# Reshaping a minibinder for a bacterial PIN domain

The target is a PIN domain-containing protein from bacteria.

Target sequence: MRVVLADTSYFVAILHPRDGLHERALKVSEQMGQFKMVTTEMILSELLAYFGRKGQHLRYLAVSFVATLRENPNTEIVPQTSSQFREAFRLYRDRPDKAWSLTDCASIVLMKQRGFSEALTHDHHFVQAGFIALLVADAPPSE

Starting minibinder: MKYKKLLKKLRKEANKHPNVSKFFSDVVKSYIDDDDLDDDERENFIKHLAKVIKLLLKWAKIIK

Modelled complex:
């Protein structure tokens, strides 16, 4: 079974009705067949911060969506630990040449440790780190 | 009222899985009960919600 990291940009694309990547995210998700989704508490924190400024309805949509993901057996939400924070912080500090957020760094570290090669993301930072970004226009959806 | 017909259809789809049914009920209560929305806004929301529910059902392995 295919294992894929889903980041903030993917969830925003799905949940925000006016996001420019909405149709791309839906199409890619449909074409992938079945997969196990992995995300992190740091990514979900970033998602909820994004929707926290979008009014009560979109905030509640995001809250309800996260609650539903927590109950889905085909989704893993990796809990935040001090060790994960320190490793992400080290990468963030050691690569000042990259515009990678701390969340990007945490995701990159997780993907390397677990051996994931694919991310549901539009964030080009994953391509810079050597991964396949499934929402980037020139990447094949199933690869 | 086109949105009410769409809402009935979407509830039937959401009921295919109990967690998706709860998501639907929670979100619809929050959004559709807002008196400041017009019928076109309600319809657009329901169409958007249908896309999200389809993915949730796919991830729960209810649909392909």
């Amino acid at each position: 079974m295919r294992v894929v990291l889903a980041d903030t940009s993917y969830f925003v694309a799905i949940l925000h009705p006016r996001d420019g990547l909405h149709e791309r995210a839906l199409k890619v998700s449909e074409q992938m067949g079945q997969f196990k989704m992995v995300t992190t508490e740091m990514i979900l924190s970033e998602l909820l911060a994004y929707f926290g400024r979008k009014g009560q309805h979109l905030r509640y949509l995001a809250v309800s969506f996260v609650a539903t993901l927590r109950e889905n057996p085909n989704t893993e939400i990796v809990p935040q630990t001090s060790s994960q924070f320190r490793e992400a912080f080290r990468l963030y500090r050691d690569r000042p040449d990259k515009a990678w957020s701390l969340t990007d760094c945490a995701s990159i570290v997780l993907m390397k440790q677990r051996g994931f090669s694919e991310a549901l993301t539009h964030d080009h930072h994953f391509v810079q780190a050597g991964f396949i970004a499934l929402l980037v226009a020139d990447a094949p959806p199933s690869e | 009222m086109k949105y009410k017909k769409l809402l009935k259809k979407l509830r039937k789809e959401a009921n295919k899985h109990p967690n998706v049914s709860k998501f639907f009920s929670d979100v619809v209560k929050s959004y559709i009960d807002d008196d400041d929305l017009d019928d076109d806004e309600r319809e657009n929301f329901i169409k958007h919600l249908a896309k999200v529910i389809k993915l949730l059902l796919k991830w729960a392995k209810i649909i392909k």

Every structure here was predicted, and every verdict on binding was computed from those structures rather than measured.

## The edges of the interface

Following K54Y, the first variant was predicted to bind far less tightly than the starting design. On the binder's helix 3, K54 had formed a salt bridge with target E30. Tyrosine has no positive charge to offer that glutamate, which may explain the loss, though the model could no longer place the binder reliably. The starting design remained the parent.

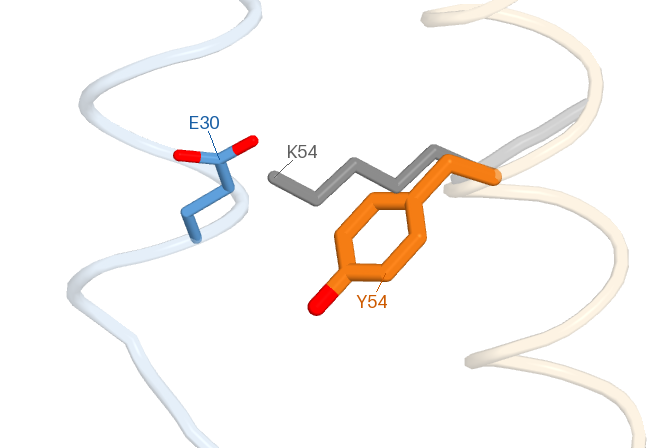
K54Y beside target E30, with the old side chain in gray, the new one in orange and the target in blue. Here and below, any dashes link polar atoms that lie close in one sampled model; a bond that most other predictions lack is treated as absent in the text.

The thing to know about S30D with A60F is that the pair strengthened the predicted interaction. On helix 2, D30 kept the serine's contact with target Y60 and added a hydrogen bond to target H57. On helix 3, A60 had only grazed target N72 and N74, whereas the larger F60 lay against target T68, E71, N72 and P73. Either gain could have helped, and both swaps entered the parent.

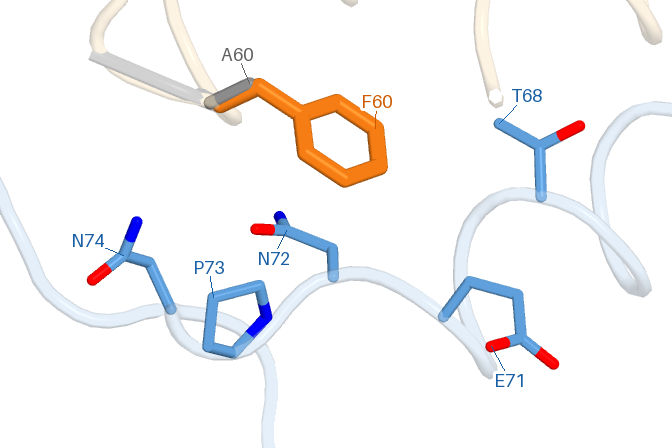
A60F with target T68, E71, N72, P73 and N74.

The binder bearing F23T, D30Q and K54R was expected to engage the target much less tightly than the parent. F23, on helix 2, had covered target L61, S64, F65 and T68. The small threonine touched S64 and hydrogen-bonded to T68 but left the hydrophobic L61 and F65. Q30 lost the bond to target H57, and R54, despite its positive charge, lost the bridge to target E30. With several plausible causes, the blame could not be divided.

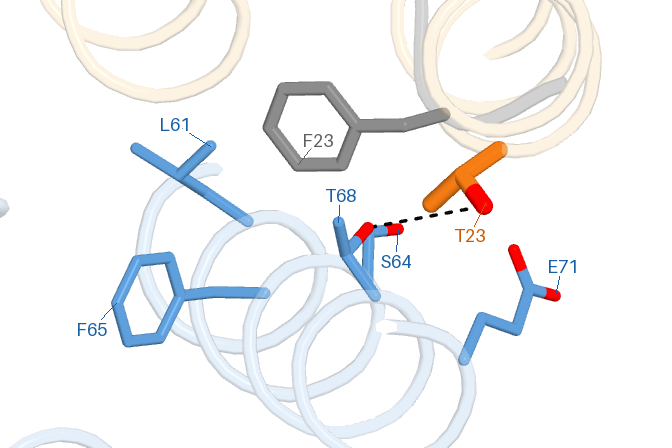
F23T with target L61, S64, F65, T68 and E71.

After D26M, H48V and K61Y, predicted binding fell sharply. M26 touched target Y60 just as the aspartate had. On helix 3, H48 had hydrogen-bonded to the backbone of target L15 and rested against L15 and P17; valine, whose side chain cannot make that bond, kept only P17. In the binder's tail, Y61 gave up the lysine's contact with target N74. Binder K54 also lost its salt bridge, and new polar links to target E71 apparently did not compensate.

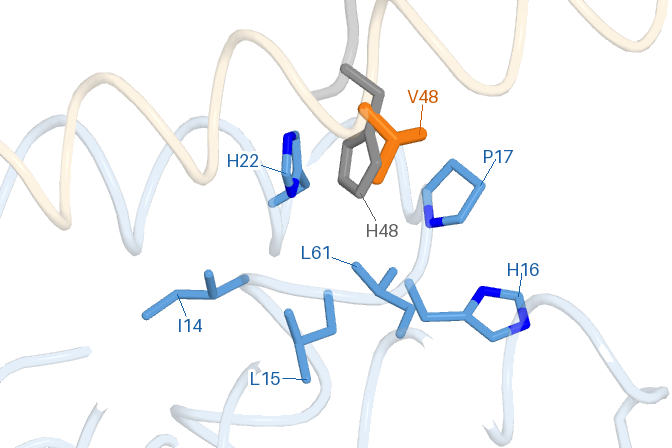
H48V with target I14, L15, H16, P17, H22 and L61.

## The surface around target F65 and L69

The combination of F23L, D34I and W59I greatly weakened the modelled interaction. W59, on helix 3, had nestled among target Y10, M37, F65 and L69, but the smaller isoleucine met only target I14 as the binder shifted position. L23 kept target S64 and F65 while losing L61 and T68. In the loop before helix 3, I34 could not replace the aspartate's hydrogen bond to target H57. Shrinking two aromatics together probably left the hydrophobic surface poorly filled.

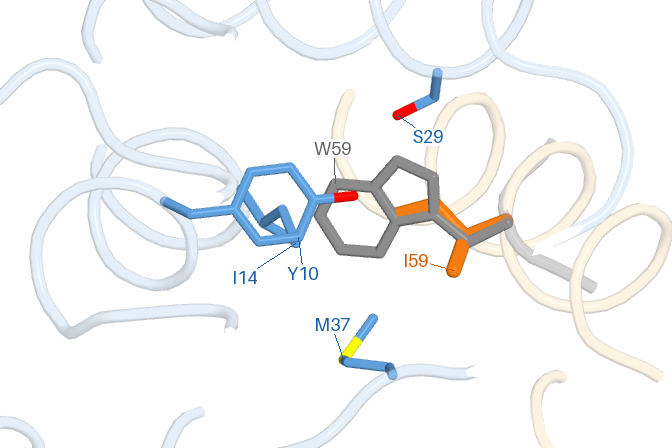
W59I with target Y10, I14, S29 and M37, the old binder laid onto the new pose.

A variant carrying F23D, V52A and F60Y was predicted to hold the target far more loosely than the parent. No trustworthy binding arrangement emerged, so the reasons are guesses from the old contacts. D23 would put a charge beside target L61 and F65, A52 would shorten a side chain that had reached target L15 and F65, and binder Y60 would add a hydroxyl to a ring already in close contact.

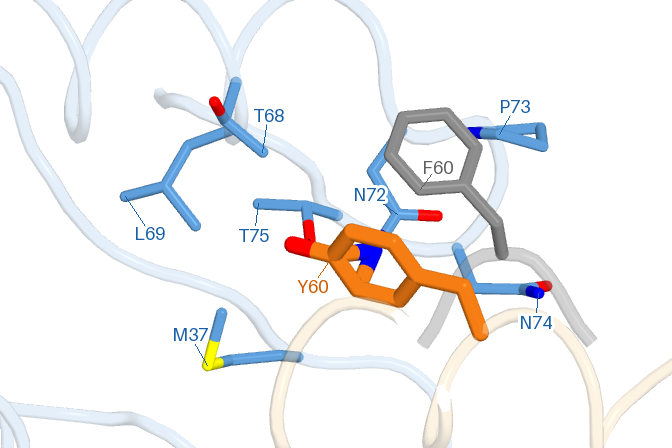
F60Y with target M37, T68, L69, N72, P73, N74 and T75.

With D30F, Y31H and W59I, the binder was again expected to bind much more weakly. F30 lay against target Q56 and Y60 but lost the hydrogen bond to target H57, although neighboring H31 formed its own bonds to that histidine. I59 touched target N72 and abandoned the pocket lined by Y10, M37, F65 and L69. That empty pocket was a likely contributor.

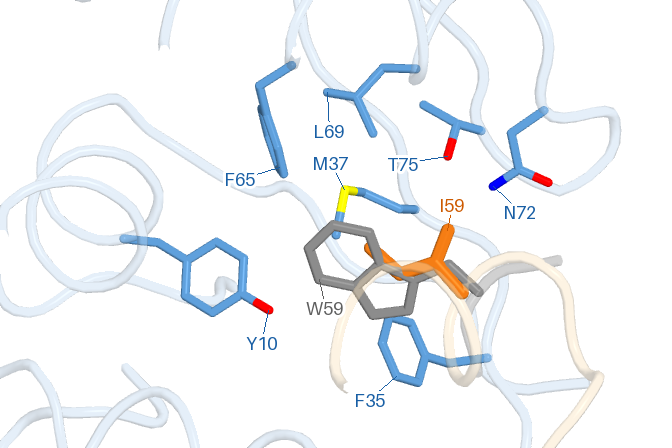
W59I with target Y10, F35, M37, F65, L69, N72 and T75.

On its own, W59F caused a large drop in predicted affinity. The phenylalanine touched target F35 and kept a backbone hydrogen bond to target N74, but lost Y10, M37, F65 and L69. In this parent, the smaller ring seemed unable to settle as deeply as tryptophan. None of the swaps since S30D and A60F had been kept.

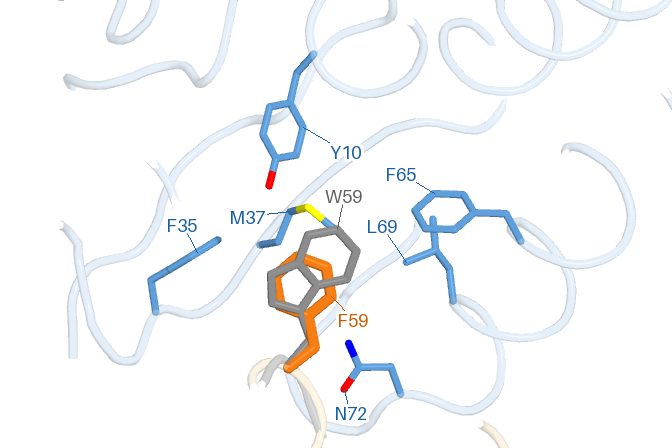
W59F with target Y10, F35, M37, F65, L69 and N72.

The binder bearing N19H was predicted to grip the target more tightly than the parent. Both the old and new residues, on helix 2, rested against target E71. Histidine might suit a neighboring glutamate, but the contacts did not explain the gain. H19 was carried forward.

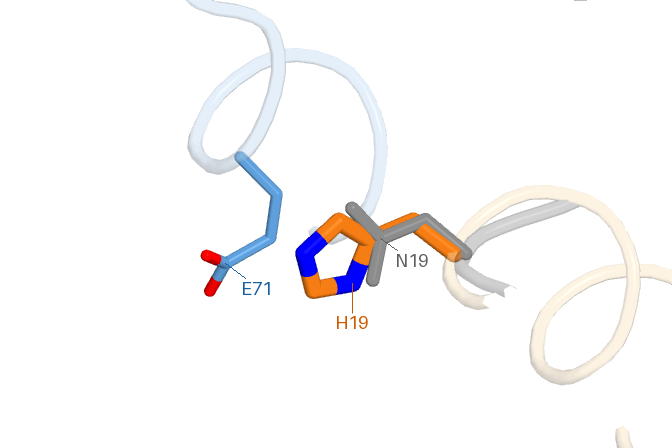
N19H beside target E71.

Following Y31L, V52I and W59F, predicted binding improved. L31 made only glancing contact with target H57, which the tyrosine had leaned on, while binder L37 and F45 gained contact with it and F45 also reached target L58. I52 kept target L15 and F65 and extended to L61. This time F59 sat fully among target Y10, F35, M37, F65 and L69, with backbone hydrogen bonds to N72 and N74.

The same W59F had fared badly alone, so the surrounding changes, possibly including H19, seem to have let the smaller ring fit. No single swap could take the credit, and all three joined the parent.

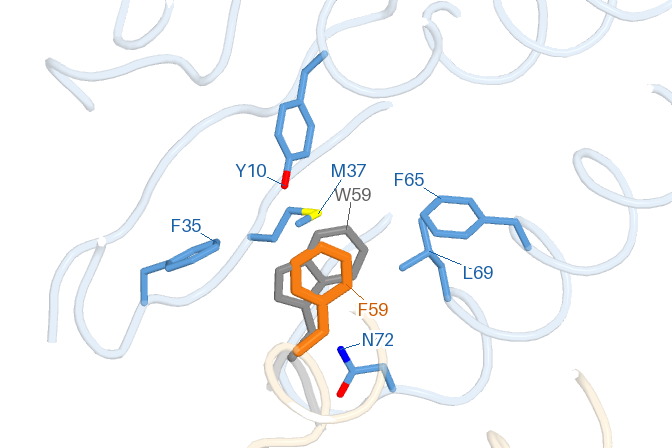
W59F with target Y10, F35, M37, F65, L69 and N72.

## The face running from target H57 to P73

F60L weakened the computed interaction substantially. Leucine kept only target N72 from the phenylalanine's patch, losing T68, E71 and P73. The effect spread: binder F23 left target T68, and binder F59 left target Y10 and F65. The broad ring at position 60 therefore appeared to help seat other side chains, a job that hydrophobicity alone did not do.

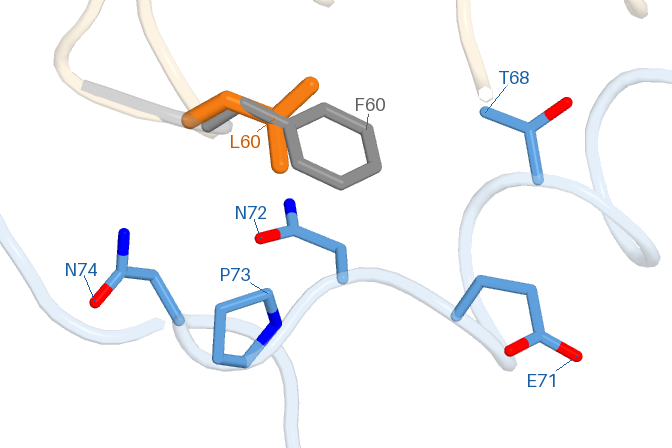
F60L with target T68, E71, N72, P73 and N74.

The variant with F23Y, D34P and F60Y was expected to engage the target far less tightly, and the model found no convincing way to dock it. Each tyrosine added a hydroxyl that might crowd a contact or lack a partner. Proline removed the side chain that bonded to target H57 and would constrain the binder's loop. Any of these could have been responsible.

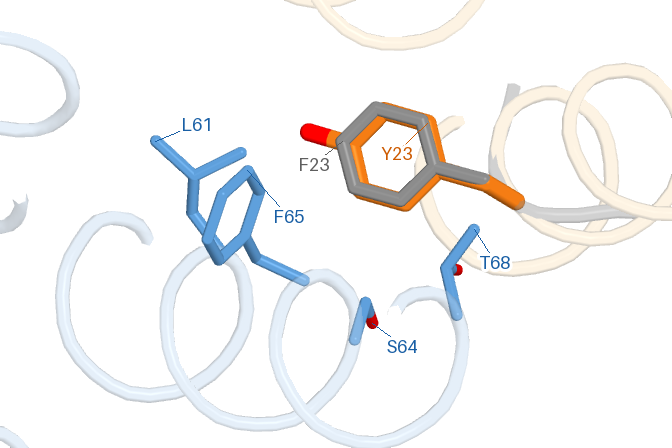
F23Y with target L61, S64, F65 and T68, the variant laid onto the earlier design's pose.

After V27A and D34L, predicted binding was weaker than the parent's. On helix 2, V27 had met target L61, whereas alanine merely brushed target Y60. L34 touched target Q56 and H57 without a hydrogen bond, though binder D36 supplied one to H57. Binder F23, F45 and F59 all lost some contact, suggesting a looser fit along the hydrophobic face.

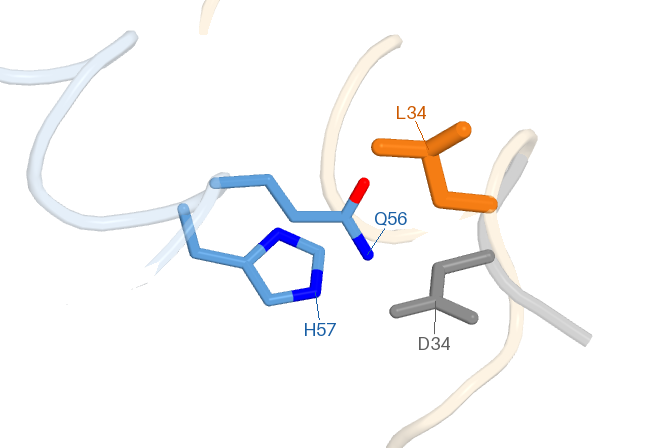
D34L with target Q56 and H57.

F23N alone also weakened the predicted interaction. Asparagine touched target S64 and A67 and hydrogen-bonded to T68, with a backbone bond to S64, but left L61 and F65. Binder F24 picked up target L61 while binder V27 and I52 lost it. As with threonine earlier, polar bonds seemed a poor trade for the phenylalanine's hydrophobic coverage.

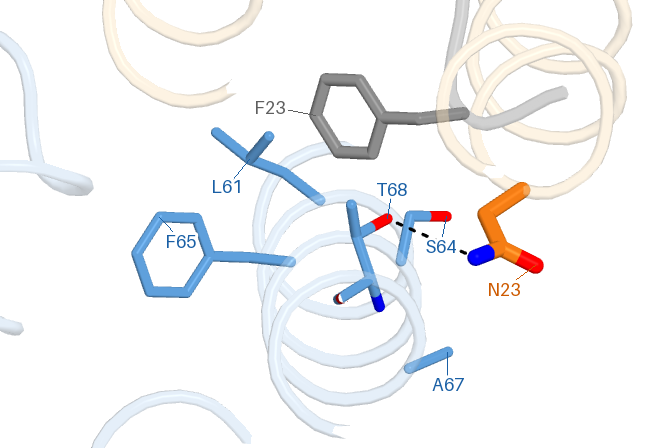
F23N with target L61, S64, F65, A67 and T68.

## The binder's loop and flanking helices

The binder bearing D34E was predicted to bind about as tightly as the parent. The longer glutamate rested against target Q56 and H57 but dropped the hydrogen bond to H57, which binder D36 took over. The loop apparently had another way to satisfy that histidine. The parent kept D34.

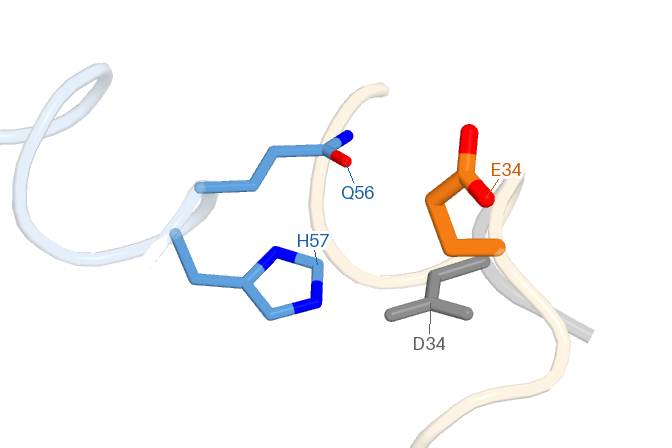
D34E with target Q56 and H57.

Following L56F, expected affinity declined. This helix 3 position kept target F65 and T68 and even gained L69, but binder F59 lost target Y10 and F65. The bulkier ring probably intruded on the pocket and unseated its neighbor.

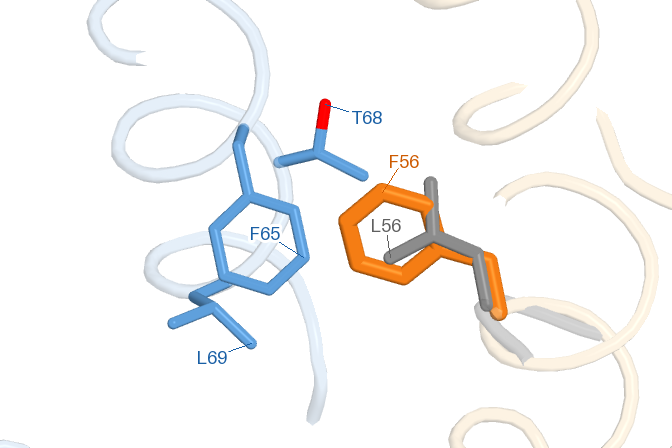
L56F with target F65, T68 and L69.

Together, H19N, D30S and L37V weakened the modelled interaction. The first two restored starting residues: N19 still touched target E71, and S30 kept target Y60 but lost the hydrogen bond to H57. In the loop, V37 maintained contact with target H57. The decline was consistent with the earlier gains involving H19 and D30, though the valine's share was unknown.

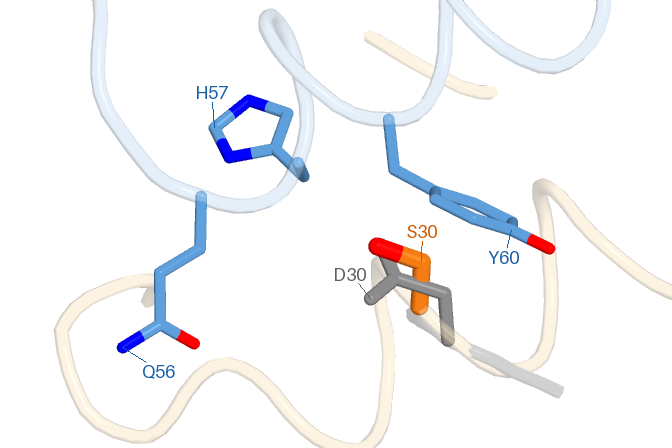
D30S with target Q56, H57 and Y60.

A binder with H19T and F59N was predicted to engage the target far less tightly than the parent. T19 only skimmed target T68 and E71. Small, polar N59 made faint contact with target F35, losing the rest of the pocket and the backbone bonds to target N72 and N74. Vacating that hydrophobic pocket was probably costly, although the two swaps were not tested separately.

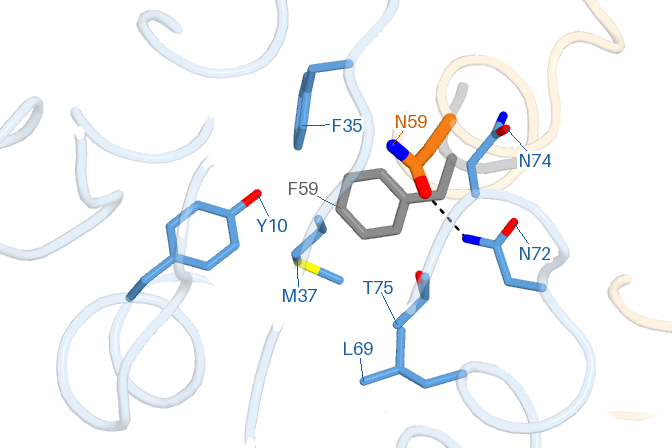
F59N with target Y10, F35, M37, L69, N72, N74 and T75.

## The complex as a whole

The best design carried N19H, S30D, Y31L, V52I, W59F and A60F. It was predicted to bind far more tightly than the starting design, with a confidently modelled interface.

Final sequence: MKYKKLLKKLRKEANKHPHVSKFFSDVVKDLIDDDDLDDDERENFIKHLAKIIKLLLKFFKIIK

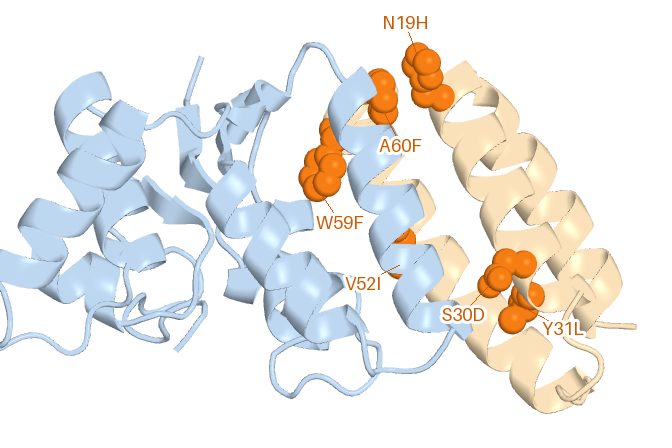
The final complex, with the target in pale blue, the binder in pale orange and side chains that differ from the start as orange spheres.

## What this target wants

The predictions favor three binder aromatics: F23 over target L61 and F65, a ring at 59 in the pocket of target Y10, F35, M37, F65 and L69, and F60 against target T68, E71, N72 and P73. At 59, the choice of ring depended on context, with phenylalanine succeeding only in the design that also had H19, L31 and I52. Around these rings, the favored design used medium-sized aliphatic residues: binder V27, I52 and L56.

At the edges, the predictions favor binder K54 opposite target E30, H19 beside target E71, and a hydrogen-bond partner for target H57, supplied by D30 and the acidic loop. Binder H48 also bonded to the backbone of target L15, though its value was never isolated.

They argue against small or polar residues at binder positions 23 and 59, leucine at 60, a bulky ring at 56 and tyrosine at 54. Tyrosine at 23 or 60 is suspect too, but appeared only alongside other swaps. Above all, they favor keeping the aromatic rings well seated, since a new contact nearby seldom made up for dislodging one.